Reworking an antibody against a copper-binding helix bundle

The target is the four-helix bundle copper-binding protein from Priestia.

Target sequence: MTKQECLKALRQCLAACNTCYTECLKEKDINHMRECIKTDRQCAMIVSLTMKTIELEGSFVKETCELCAMVCDQCAKECEKHDPPHCKECAQACKVCAAACRELVA

Starting antibody Fv, heavy and light chains, each numbered sequentially from its first residue: VH: EVQLLESGGGLEQPGGSLRLSCVVSGFTVSDRAMNWVRQAPGKGLEWVAIIKAGSDNTYHADSVKGRFTISRDDSKNTLFLQMNNLRAEDTAVYYCTTTKDSSSDFGMAFWGQGTLVTVSS VL: DIVMTQSPLSLPVSPGEPASISCRSTQSVKKYGTILVDWYLQKPGQSPQLLIYLNWLRLSGVPDRFSGSGSGTYFTLKISRVEAEDFGVYYCVQSLQLPYTFGQGTKLEIK

This is the structural model for those sequences.
């Protein structure tokens, strides 16, 4: 796993999480989407931090990637519960991102 | 360290039965999807069966459905393949496989050494 | 069932040369933007080992000379410079749906 390959997965995950967050807010039954919305936002924040840490070649890249993988797993698990395409697409992007982060720092 | 150790292979007659075991270490057998994959001598790889993580959901290839049963025993940390009504075409090396970690549905990252099953008259 | 067809079935190559192995599926193996094709190497007398999963994700410990790519129903494993340890039989597999189905294998052998 190269830095650039991992950053590509992180960028795709960030976009998917932001899209899912935005589209979930448009759902008629927002209460059904509450946990999905929350996890999308949390995942987007951690994914963004991880991208910056990798790009800066900063301290704690390993720890940040491990946290990112865990948060992406949680987001994928929550988004999979829901039928809309943006939830399914987000879940899949988070799974790929978690795998990429783990491969980068393994 | 993840290790998968198959055993229980051997010579059997058509119509006979064997039970394969895969002793797992380095993780809890119920935390990951577990597969059996076989390879007939000089041939390619064929997926046989899967048991999903955290559930009793099992699936079998059509070629073995109704004859083979995948299962696990969490107290022994062991995966099993019960093979009944064996046929000559079941002759193969049988591999136990699993994913890289409990979070991943992807890839068969770990493989045992395999155990040979021979079915002949 | 999804059929995976590999080409070539035998690939003689000298160490230091590039190698390219292809795999074609009878239908799309894509799930929500992710291509569910994995690549394995089986060295003589050994169990298969995973190299690439999800079309492009290189397993940790696998050298950078291995790369996977593809789209639609056509997928490729490339080795930029073949090393002595790379010889053996390569398999692609689809993991979109059960039964998981393997290609018939490509034997990478010394020229």
């Amino acid at each position: 796993m190269t830095k650039q390959e991992c950053l590509k997965a992180l960028r795709q995950c960030l976009a998917a999480c932001n899209t899912c967050y935005t589209e979930c807010l448009k759902e008629k039954d927002i209460n059904h989407m509450r946990e999905c919305i929350k996890t999308d936002r949390q995942c987007a924040m951690i994914v963004s931090l991880t991208m910056k840490t990798i790009e800066l070649e900063g301290s704690f890249v390993k720890e940040t990637c491990e946290l990112c993988a865990m948060v992406c797993d949680q987001c994928a698990k929550e988004c999979e519960k829901h039928d809309p395409p943006h939830c399914k697409e987000c879940a899949q992007a988070c799974k790929v991102c978690a795998a990429a982060c783990r491969e980068l720092v393994a | 360290e993840v290790q998968l150790l198959e055993s229980g292979g051997g010579l059997e007659q058509p119509g006979g039965s064997l039970r394969l075991s895969c002793v797992v270490s380095g993780f809890t057998v119920s935390d990951r999807a577990m597969n059996w994959v076989r390879q007939a001598p000089g041939k390619g790889l064929e997926w046989v069966a899967i048991i999903k993580a955290g559930s009793d959901n099992t699936y079998h290839a059509d070629s073995v459905k109704g004859r083979f049963t995948i299962s696990r025993d969490d107290s022994k940390n062991t995966l099993f393949l019960q093979m009944n009504n064996l046929r000559a075409e079941d002759t193969a090396v049988y591999y136990c496989t699993t994913t890289k970690d409990s979070s991943s549905d992807f890839g068969m990252a770990f493989w045992g050494q395999g155990t040979l099953v021979t079915v002949s008259s | 069932d999804i059929v995976m067809t590999q080409s070539p079935l035998s690939l003689p190559v000298s160490p230091g040369e590039p190698a390219s192995i292809s795999c074609r599926s009878t239908q799309s193996v894509k799930k929500y933007g992710t291509i569910l094709v994995d690549w394995y190497l089986q060295k003589p007398g050994q169990s298969p080992q995973l190299l690439i999963y999800l079309n492009w994700l290189r397993l940790s410990g696998v050298p950078d000379r291995f790369s996977g790519s593809g789209s639609g129903t056509y997928f490729t494993l490339k080795i930029s410079r073949v090393e002595a340890e790379d010889f053996g039989v390569y398999y692609c597999v689809q993991s979109l749906q059960l039964p998981y189905t393997f290609g018939q294998g490509t034997k990478l052998e010394i020229k």

All the structures here are modelled, and each effect on binding is a computed judgement, drawn from how a structure prediction model rated the interface, not a measurement.

1. The first mutation was S103T in the third heavy-chain CDR loop (CDR-H3). In the starting design, the baseline at this point, heavy Ser103 made a hydrogen bond to target Asp73. For the S103T variant, the predicted strength of binding persisted, and the baseline stayed as it was. Heavy Thr103 packed against Asp73 and hydrogen-bonded to target Arg102 instead. Threonine is still a small hydroxyl residue, so one modest polar contact probably stood in for another.

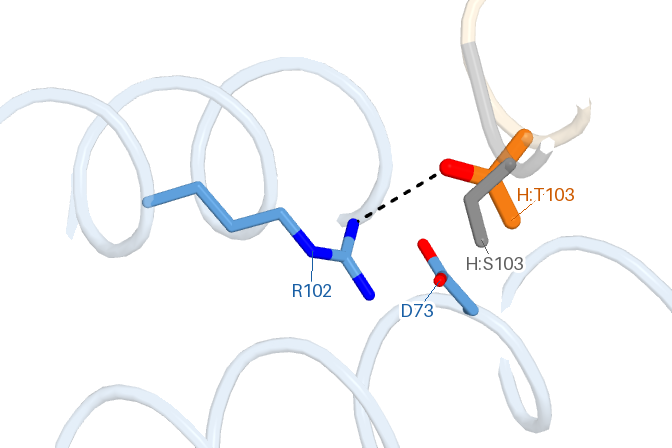
Heavy S103T, with the old side chain in gray, the new one in orange, and target residues Asp73 and Arg102 in blue. Here and below, any dashes link polar atoms that lie close in one sampled model; the text counts only contacts that most of the models share.

2. Next came heavy D105E plus light S60D. Heavy Asp105, in CDR-H3, formed a salt bridge with target Lys95 while sitting near the like-charged Glu80. Light Ser60, in CDR-L2, hydrogen-bonded to target Glu103 through both its backbone and its side chain. So here's the deal with the D105E + S60D variant: it was predicted to bind the target far worse, and the baseline was kept. The model gave no reliable placement, so there were no new contacts to read. One plausible problem is the acid that S60D put beside acidic Glu103, but the pair can't be separated here.

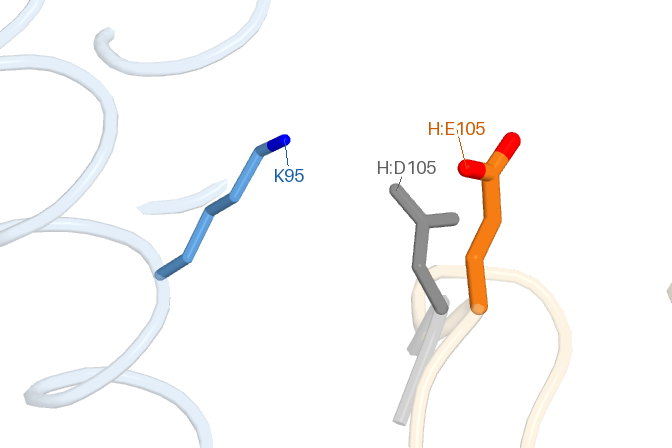
Heavy D105E laid onto the earlier design's pose, with target residue Lys95.

3. Light Y32E plus light R58K changed two loops of the light chain. Light Tyr32, in CDR-L1, lay against target Lys88, Glu89 and Gln92, while light Arg58, in CDR-L2, formed a salt bridge with target Glu5. The Y32E + R58K variant was expected to lose a great deal of affinity for the target, so the baseline didn't change. The model couldn't position it with confidence. R58K kept the positive charge, whereas Y32E gave up an aromatic ring, which may have mattered more, though the variant doesn't isolate either mutation.

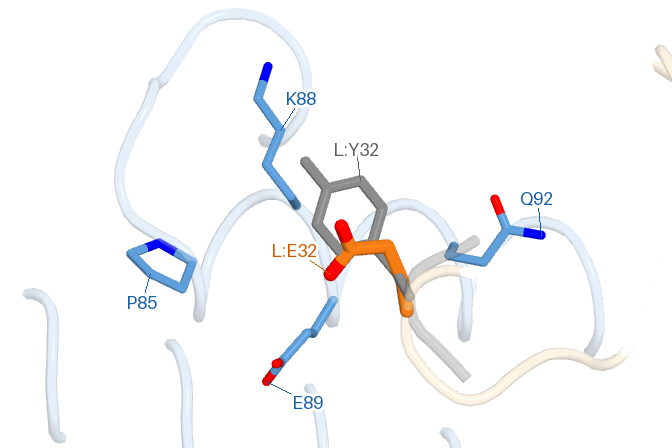
Light Y32E, with target residues Pro85, Lys88, Glu89 and Gln92.

4. Light Y32R tested the same CDR-L1 position alone, replacing the tyrosine that covered target Lys88, Glu89 and Gln92. For the Y32R variant, the predicted strength of binding shrank sharply, and the baseline held. Again there was no trustworthy pose. Arginine is long and positively charged, but it has no aromatic ring to lay over this patch, and it would bring its charge close to Lys88. The missing ring is the likelier common thread with the previous variant.

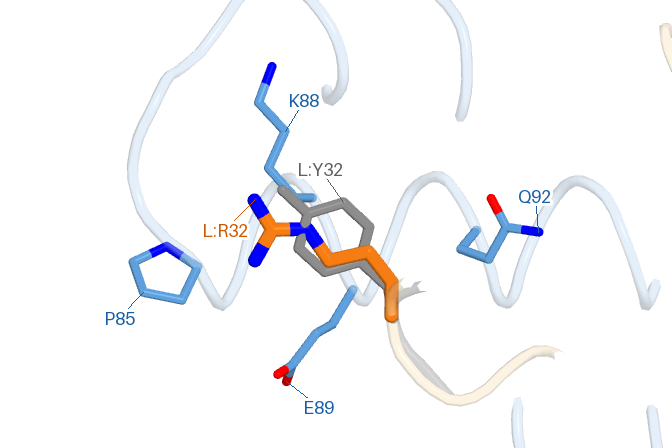
Light Y32R, with target residues Pro85, Lys88, Glu89 and Gln92.

5. Light L54F plus light R58Y altered two CDR-L2 positions. Light Leu54 made only marginal contact with target Val96, and light Arg58 held its salt bridge with target Glu5. So here's the deal with the L54F + R58Y variant: it was predicted to bind the target worse, and it was set aside. The whole pose shifted. Light Phe54 now packed on Val96 and light Tyr58 on Glu103, and heavy Lys52 paired with Glu80, but light Tyr32, Thr34 and Tyr53 each lost some packing. Tyrosine can't replace arginine's charge opposite Glu5, which may be part of the cost.

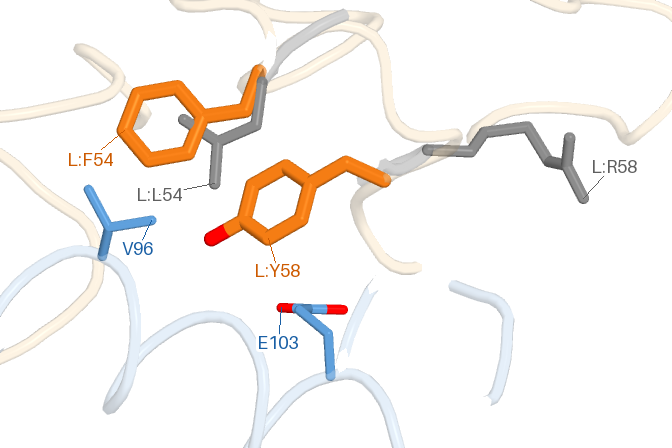
Light R58Y and L54F, with the old binder laid onto the new pose, and target residues Val96 and Glu103.

6. Light W56F trimmed a large CDR-L2 side chain. Light Trp56 packed against target Met1, Glu5 and Ala9. The W56F variant was expected to lose much of its affinity for the target, and the baseline stayed in place. No confident arrangement came out of the model, so the lost contacts can't be traced one by one. Phenylalanine is aromatic too, but smaller, and it probably left part of this surface uncovered.

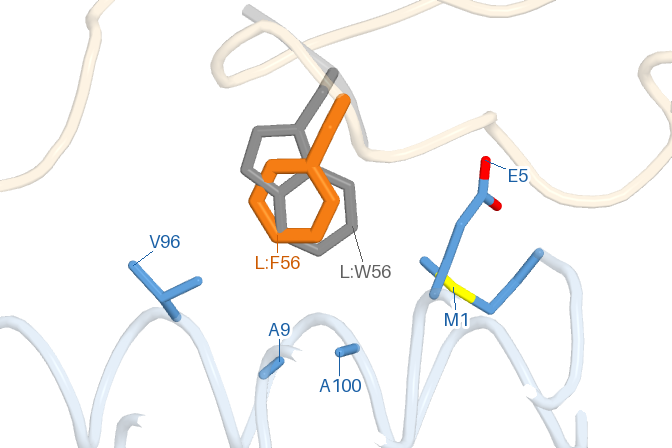
Light W56F, with target residues Met1, Glu5, Ala9, Val96 and Ala100.

7. Light L57F went the other way on size, at the neighbouring CDR-L2 position. Light Leu57 packed on target Met1, Ala99 and Ala100. For the L57F variant, the predicted strength of binding shrank by a wide margin, and the baseline remained. The modelled complex was too uncertain to give contacts. A bulky ring may simply have been too large for a spot that leucine already filled.

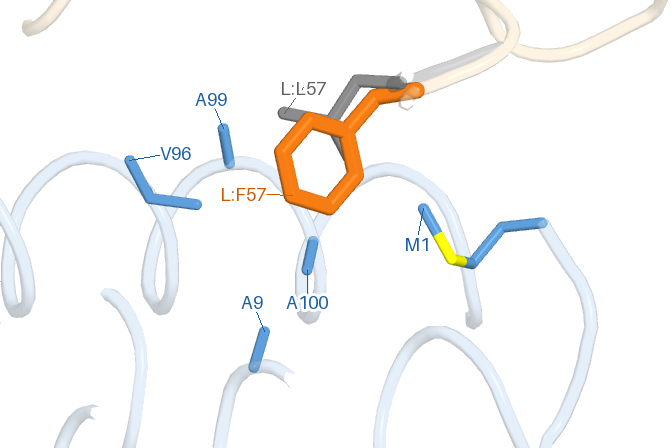
Light L57F laid onto the earlier design's pose, with target residues Met1, Ala9, Val96, Ala99 and Ala100.

8. Light R58H returned to the CDR-L2 arginine that formed a salt bridge with target Glu5, this time with nothing else altered. So here's the deal with the R58H variant: it was predicted to bind the target far worse, and the baseline was retained. The model again failed to settle on a pose. Histidine is mostly uncharged at neutral pH and shorter than arginine, so it was probably a poor partner for Glu5.

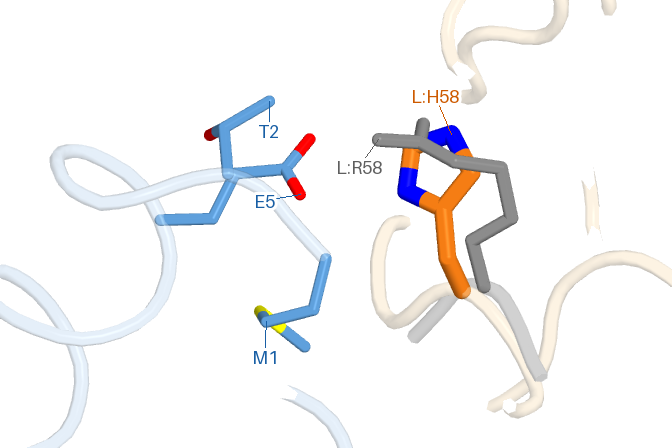
Light R58H, with target residues Met1, Thr2 and Glu5.

9. Heavy D101P moved back to CDR-H3, where heavy Asp101 came only just within reach of target Arg102. The D101P variant was expected to keep the affinity of the baseline, which was left unchanged. Heavy Pro101 had no steady contact with the target. Elsewhere, light Leu57 began to pack on Glu103, while the salt bridge between heavy Asp105 and Lys95 dropped out. Asp101 had contributed little contact, so there was probably little to lose at the position itself.

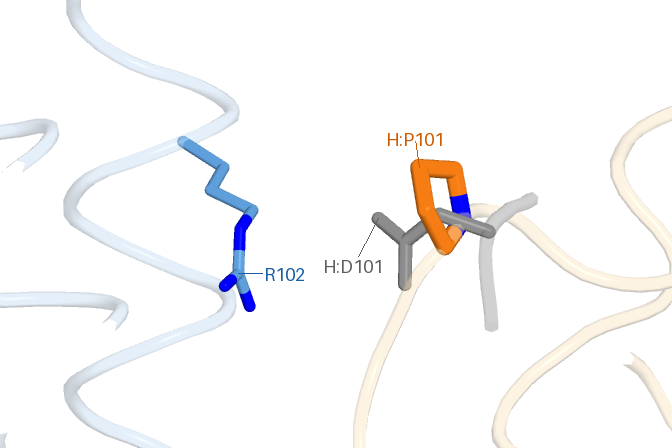
Heavy D101P, with target residue Arg102.

10. Heavy S103E placed a longer, acidic side chain where heavy Ser103 hydrogen-bonded to target Asp73. For the S103E variant, the predicted strength of binding persisted, and the baseline wasn't replaced. Heavy Glu103 packed on Asp73 without the hydrogen bond. Two acids side by side are not an obvious match, yet the model saw no clear penalty, perhaps because this contact carried little weight to begin with.

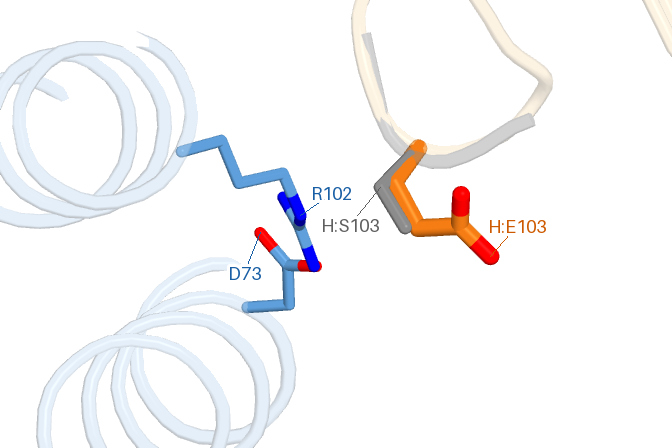
Heavy S103E, with target residues Asp73 and Arg102.

11. Heavy K100R swapped one positively charged CDR-H3 residue for another. Heavy Lys100 packed on target Glu103 and formed a salt bridge with it. So here's the deal with the K100R variant: it was predicted to bind the target better, and it became the new baseline. Heavy Arg100 kept both contacts, and light Leu57 now packed on Glu103 as well. The preserved charge suits an acidic partner, but the contacts alone don't account for the gain.

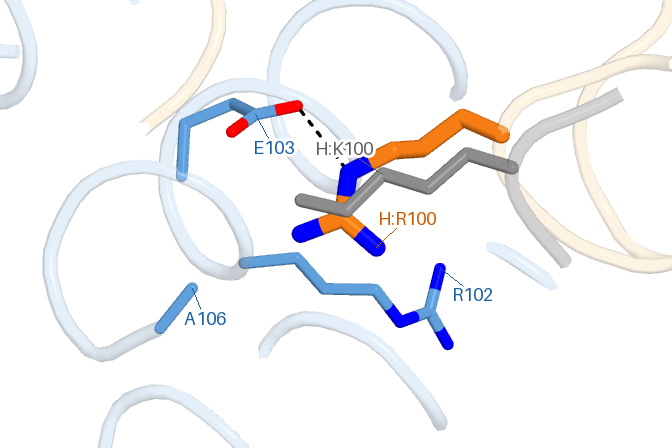
Heavy K100R, with target residues Arg102, Glu103 and Ala106.

12. Heavy D101W revisited the position beside it, where heavy Asp101 had only a marginal contact with target Arg102. The D101W variant was expected to gain affinity for the target, and it took over as the baseline, with K100R still in place. Heavy Trp101 packed on Ala99, Arg102 and Glu103. Heavy Ser103 also packed on Asp73 and hydrogen-bonded to Arg102, while heavy Arg100 lost its packing on Glu103. The likely benefit was a broad aromatic surface where there had been almost no contact.

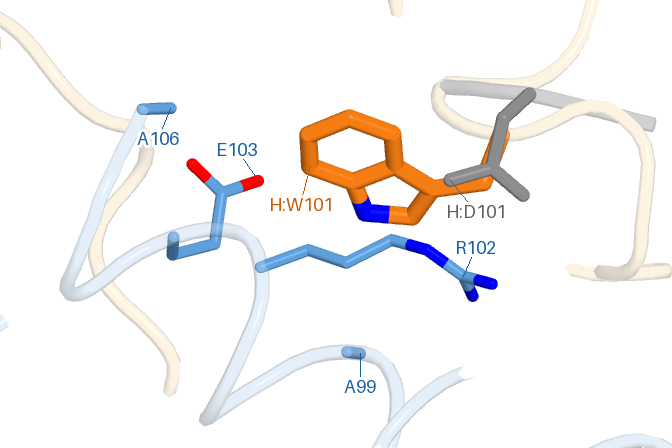
Heavy D101W, with target residues Ala99, Arg102, Glu103 and Ala106.

13. Heavy D105E plus light L57F combined two mutations already seen in other settings. In this baseline, heavy Asp105 formed a salt bridge with target Lys95, and light Leu57 packed on Met1, Ala99 and Glu103. For the D105E + L57F variant, the predicted strength of binding shrank greatly, so the baseline stood. Heavy Glu105 kept the salt bridge but sat near like-charged Glu80. Light Phe57 packed on Met1, Val96 and Ala100, while light Thr34 lost its packing on Gln92 and Val96, and light Tyr53 its packing on Ala99. The larger ring may have disturbed its neighbours, though this variant can't prove it.

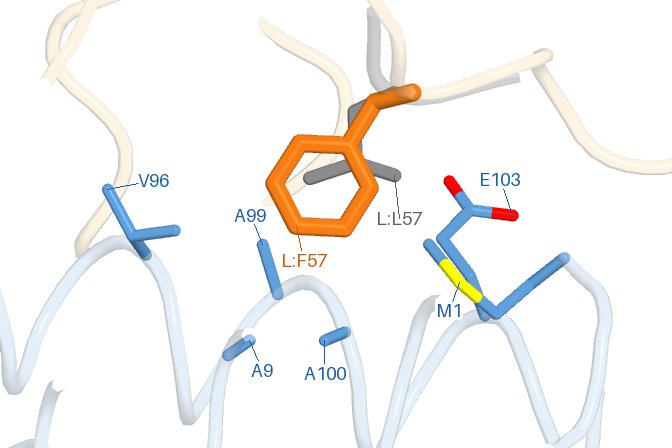
Light L57F, with target residues Met1, Ala9, Val96, Ala99, Ala100 and Glu103.

14. Light K31M plus light Y32L made a greasier stretch of CDR-L1. Light Lys31 sat near target Lys95, a like charge, and light Tyr32 covered Lys88, Glu89 and Gln92. So here's the deal with the K31M + Y32L variant: it was predicted to bind the target far worse, and the baseline was unchanged. Light Leu32 still touched Lys88 and Gln92 but not Glu89, and light Met31 only grazed Gln92. The side-chain hydrogen bonds from light Ser60 to Glu103 also disappeared. Losing the tyrosine ring is a reasonable suspect, but both mutations were present.

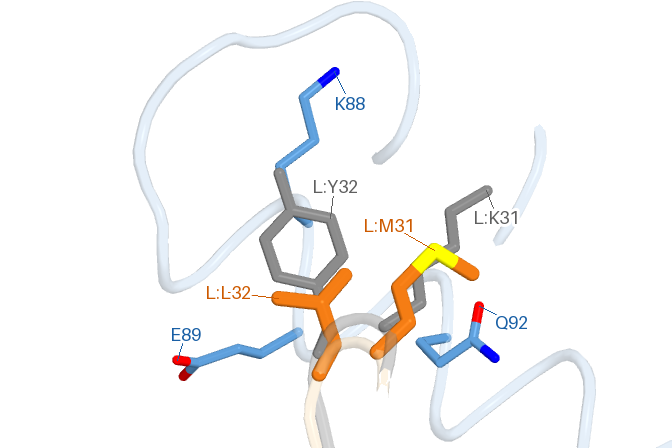
Light Y32L and K31M, with target residues Lys88, Glu89 and Gln92.

15. Light K31N removed the charge near target Lys95 and left light Tyr32 alone. The K31N variant was expected to lose affinity for the target, and the baseline was kept. On paper the new residue looked good: light Asn31 packed on Glu89 and Gln92, and its side chain hydrogen-bonded to the backbone of Glu89. But heavy Ser103 lost its hydrogen bond to Arg102, and light Ser60 lost its side-chain hydrogen bonds to Glu103. Those distant losses may have outweighed the local gain.

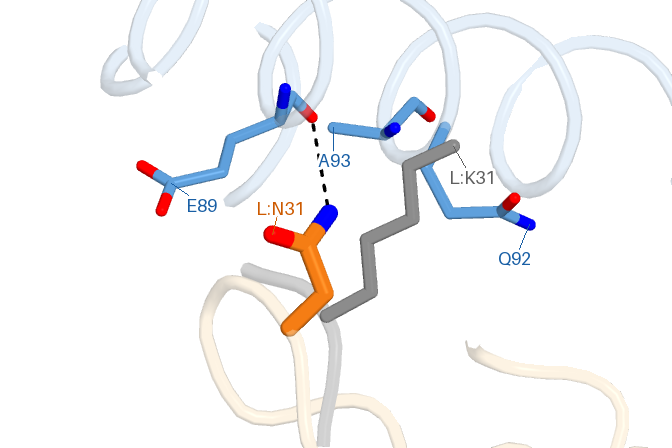
Light K31N, with the old binder laid onto the new pose, and target residues Glu89, Gln92 and Ala93.

16. Light L57I made a subtler change to the CDR-L2 leucine that packed on target Met1, Ala99 and Glu103. For the L57I variant, the predicted strength of binding persisted, and the baseline remained. Light Ile57 still packed on Met1 and Glu103, though no longer on Ala99. Isoleucine matches leucine in size and greasiness, which probably explains the small effect.

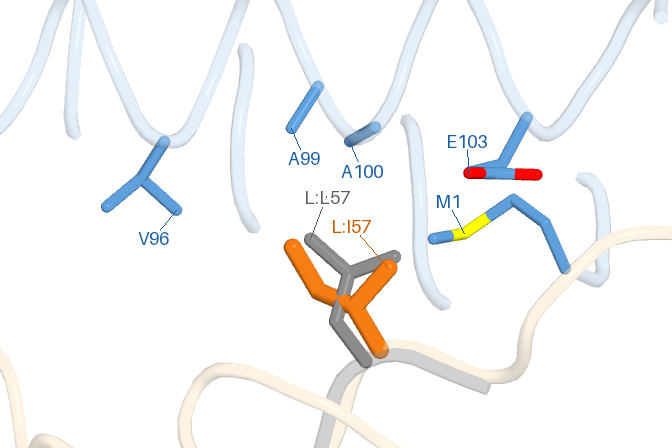
Light L57I, with target residues Met1, Val96, Ala99, Ala100 and Glu103.

17. Light I35D plus light S95G changed one residue in CDR-L1 and one in CDR-L3. Neither light Ile35 nor light Ser95 had a steady contact with the target. So here's the deal with the I35D + S95G variant: it was predicted to bind the target better, and it became the baseline. The new residues didn't touch the target either. Heavy Asp105 gained packing on Lys95, while heavy Ser103 lost packing on Asp73 and heavy Phe106 on Lys95. These contacts don't explain the gain, and the two mutations weren't tested apart.

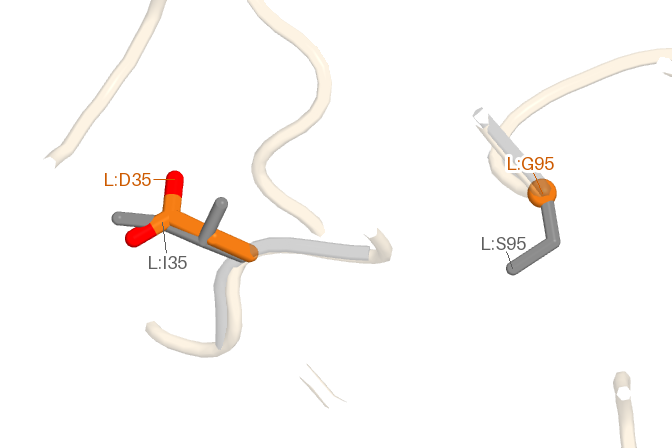
Light I35D and S95G, with no target residue close enough to be drawn.

18. Heavy D105E was then tried on its own. Heavy Asp105 packed on target Lys95 and formed a salt bridge with it, close to like-charged Glu80. The D105E variant was expected to keep the affinity of the baseline, and it was not adopted. Heavy Glu105 held the salt bridge but lost the packing. The two acids carry the same charge, so either could probably pair with Lys95.

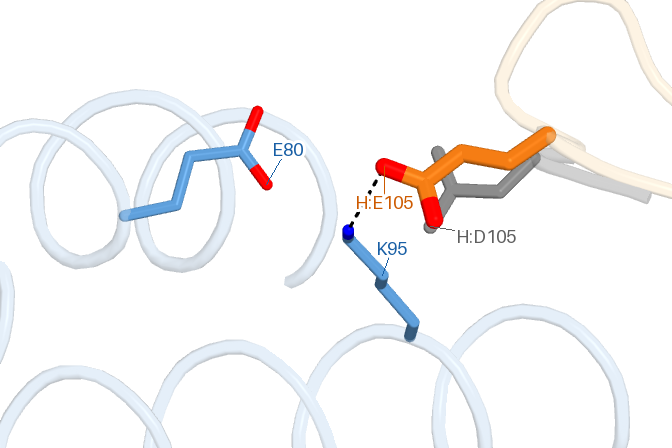
Heavy D105E, with target residues Glu80 and Lys95.

The overall best was therefore the variant from paragraph 17, which combines heavy K100R and D101W with light I35D and S95G. It was predicted to bind far better than the starting design.

Final design, heavy and light chains: VH: EVQLLESGGGLEQPGGSLRLSCVVSGFTVSDRAMNWVRQAPGKGLEWVAIIKAGSDNTYHADSVKGRFTISRDDSKNTLFLQMNNLRAEDTAVYYCTTTRWSSSDFGMAFWGQGTLVTVSS VL: DIVMTQSPLSLPVSPGEPASISCRSTQSVKKYGTDLVDWYLQKPGQSPQLLIYLNWLRLSGVPDRFSGSGSGTYFTLKISRVEAEDFGVYYCVQGLQLPYTFGQGTKLEIK

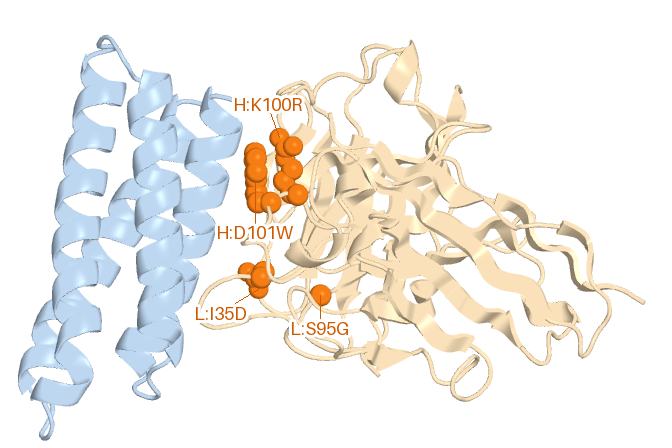
The whole final complex, with the target in pale blue, the binder in pale orange, and the side chains that differ from the start as orange spheres.

What does this target want from a binder? The predictions favor a light chain that keeps most of its original contacts. Light position 32 wants tyrosine over Lys88, Glu89 and Gln92: arginine alone was predicted to be far worse, as were glutamate and leucine in combinations. Light position 56 wants the full size of tryptophan against Met1, Glu5 and Ala9. Light position 57 wants a mid-sized greasy residue, leucine or isoleucine, and not phenylalanine. Light position 58 wants arginine opposite Glu5. Histidine failed there alone in the predictions, while lysine and tyrosine were only tried alongside other mutations.

Light Ser60 is best left alone beside Glu103. Aspartate there came with D105E, which later looked neutral by itself on a different baseline, so suspicion falls on the aspartate without being settled. Light Lys31 is also worth keeping, despite its closeness to Lys95.

On the heavy chain, the predictions favor arginine at 100, facing Glu103, and a broad aromatic at 101, over Ala99, Arg102 and Glu103. Position 105 needs an acid for Lys95, and either length seems to serve. Position 103 is forgiving. Light I35D and S95G are worth keeping as a pair, for reasons the contacts don't reveal.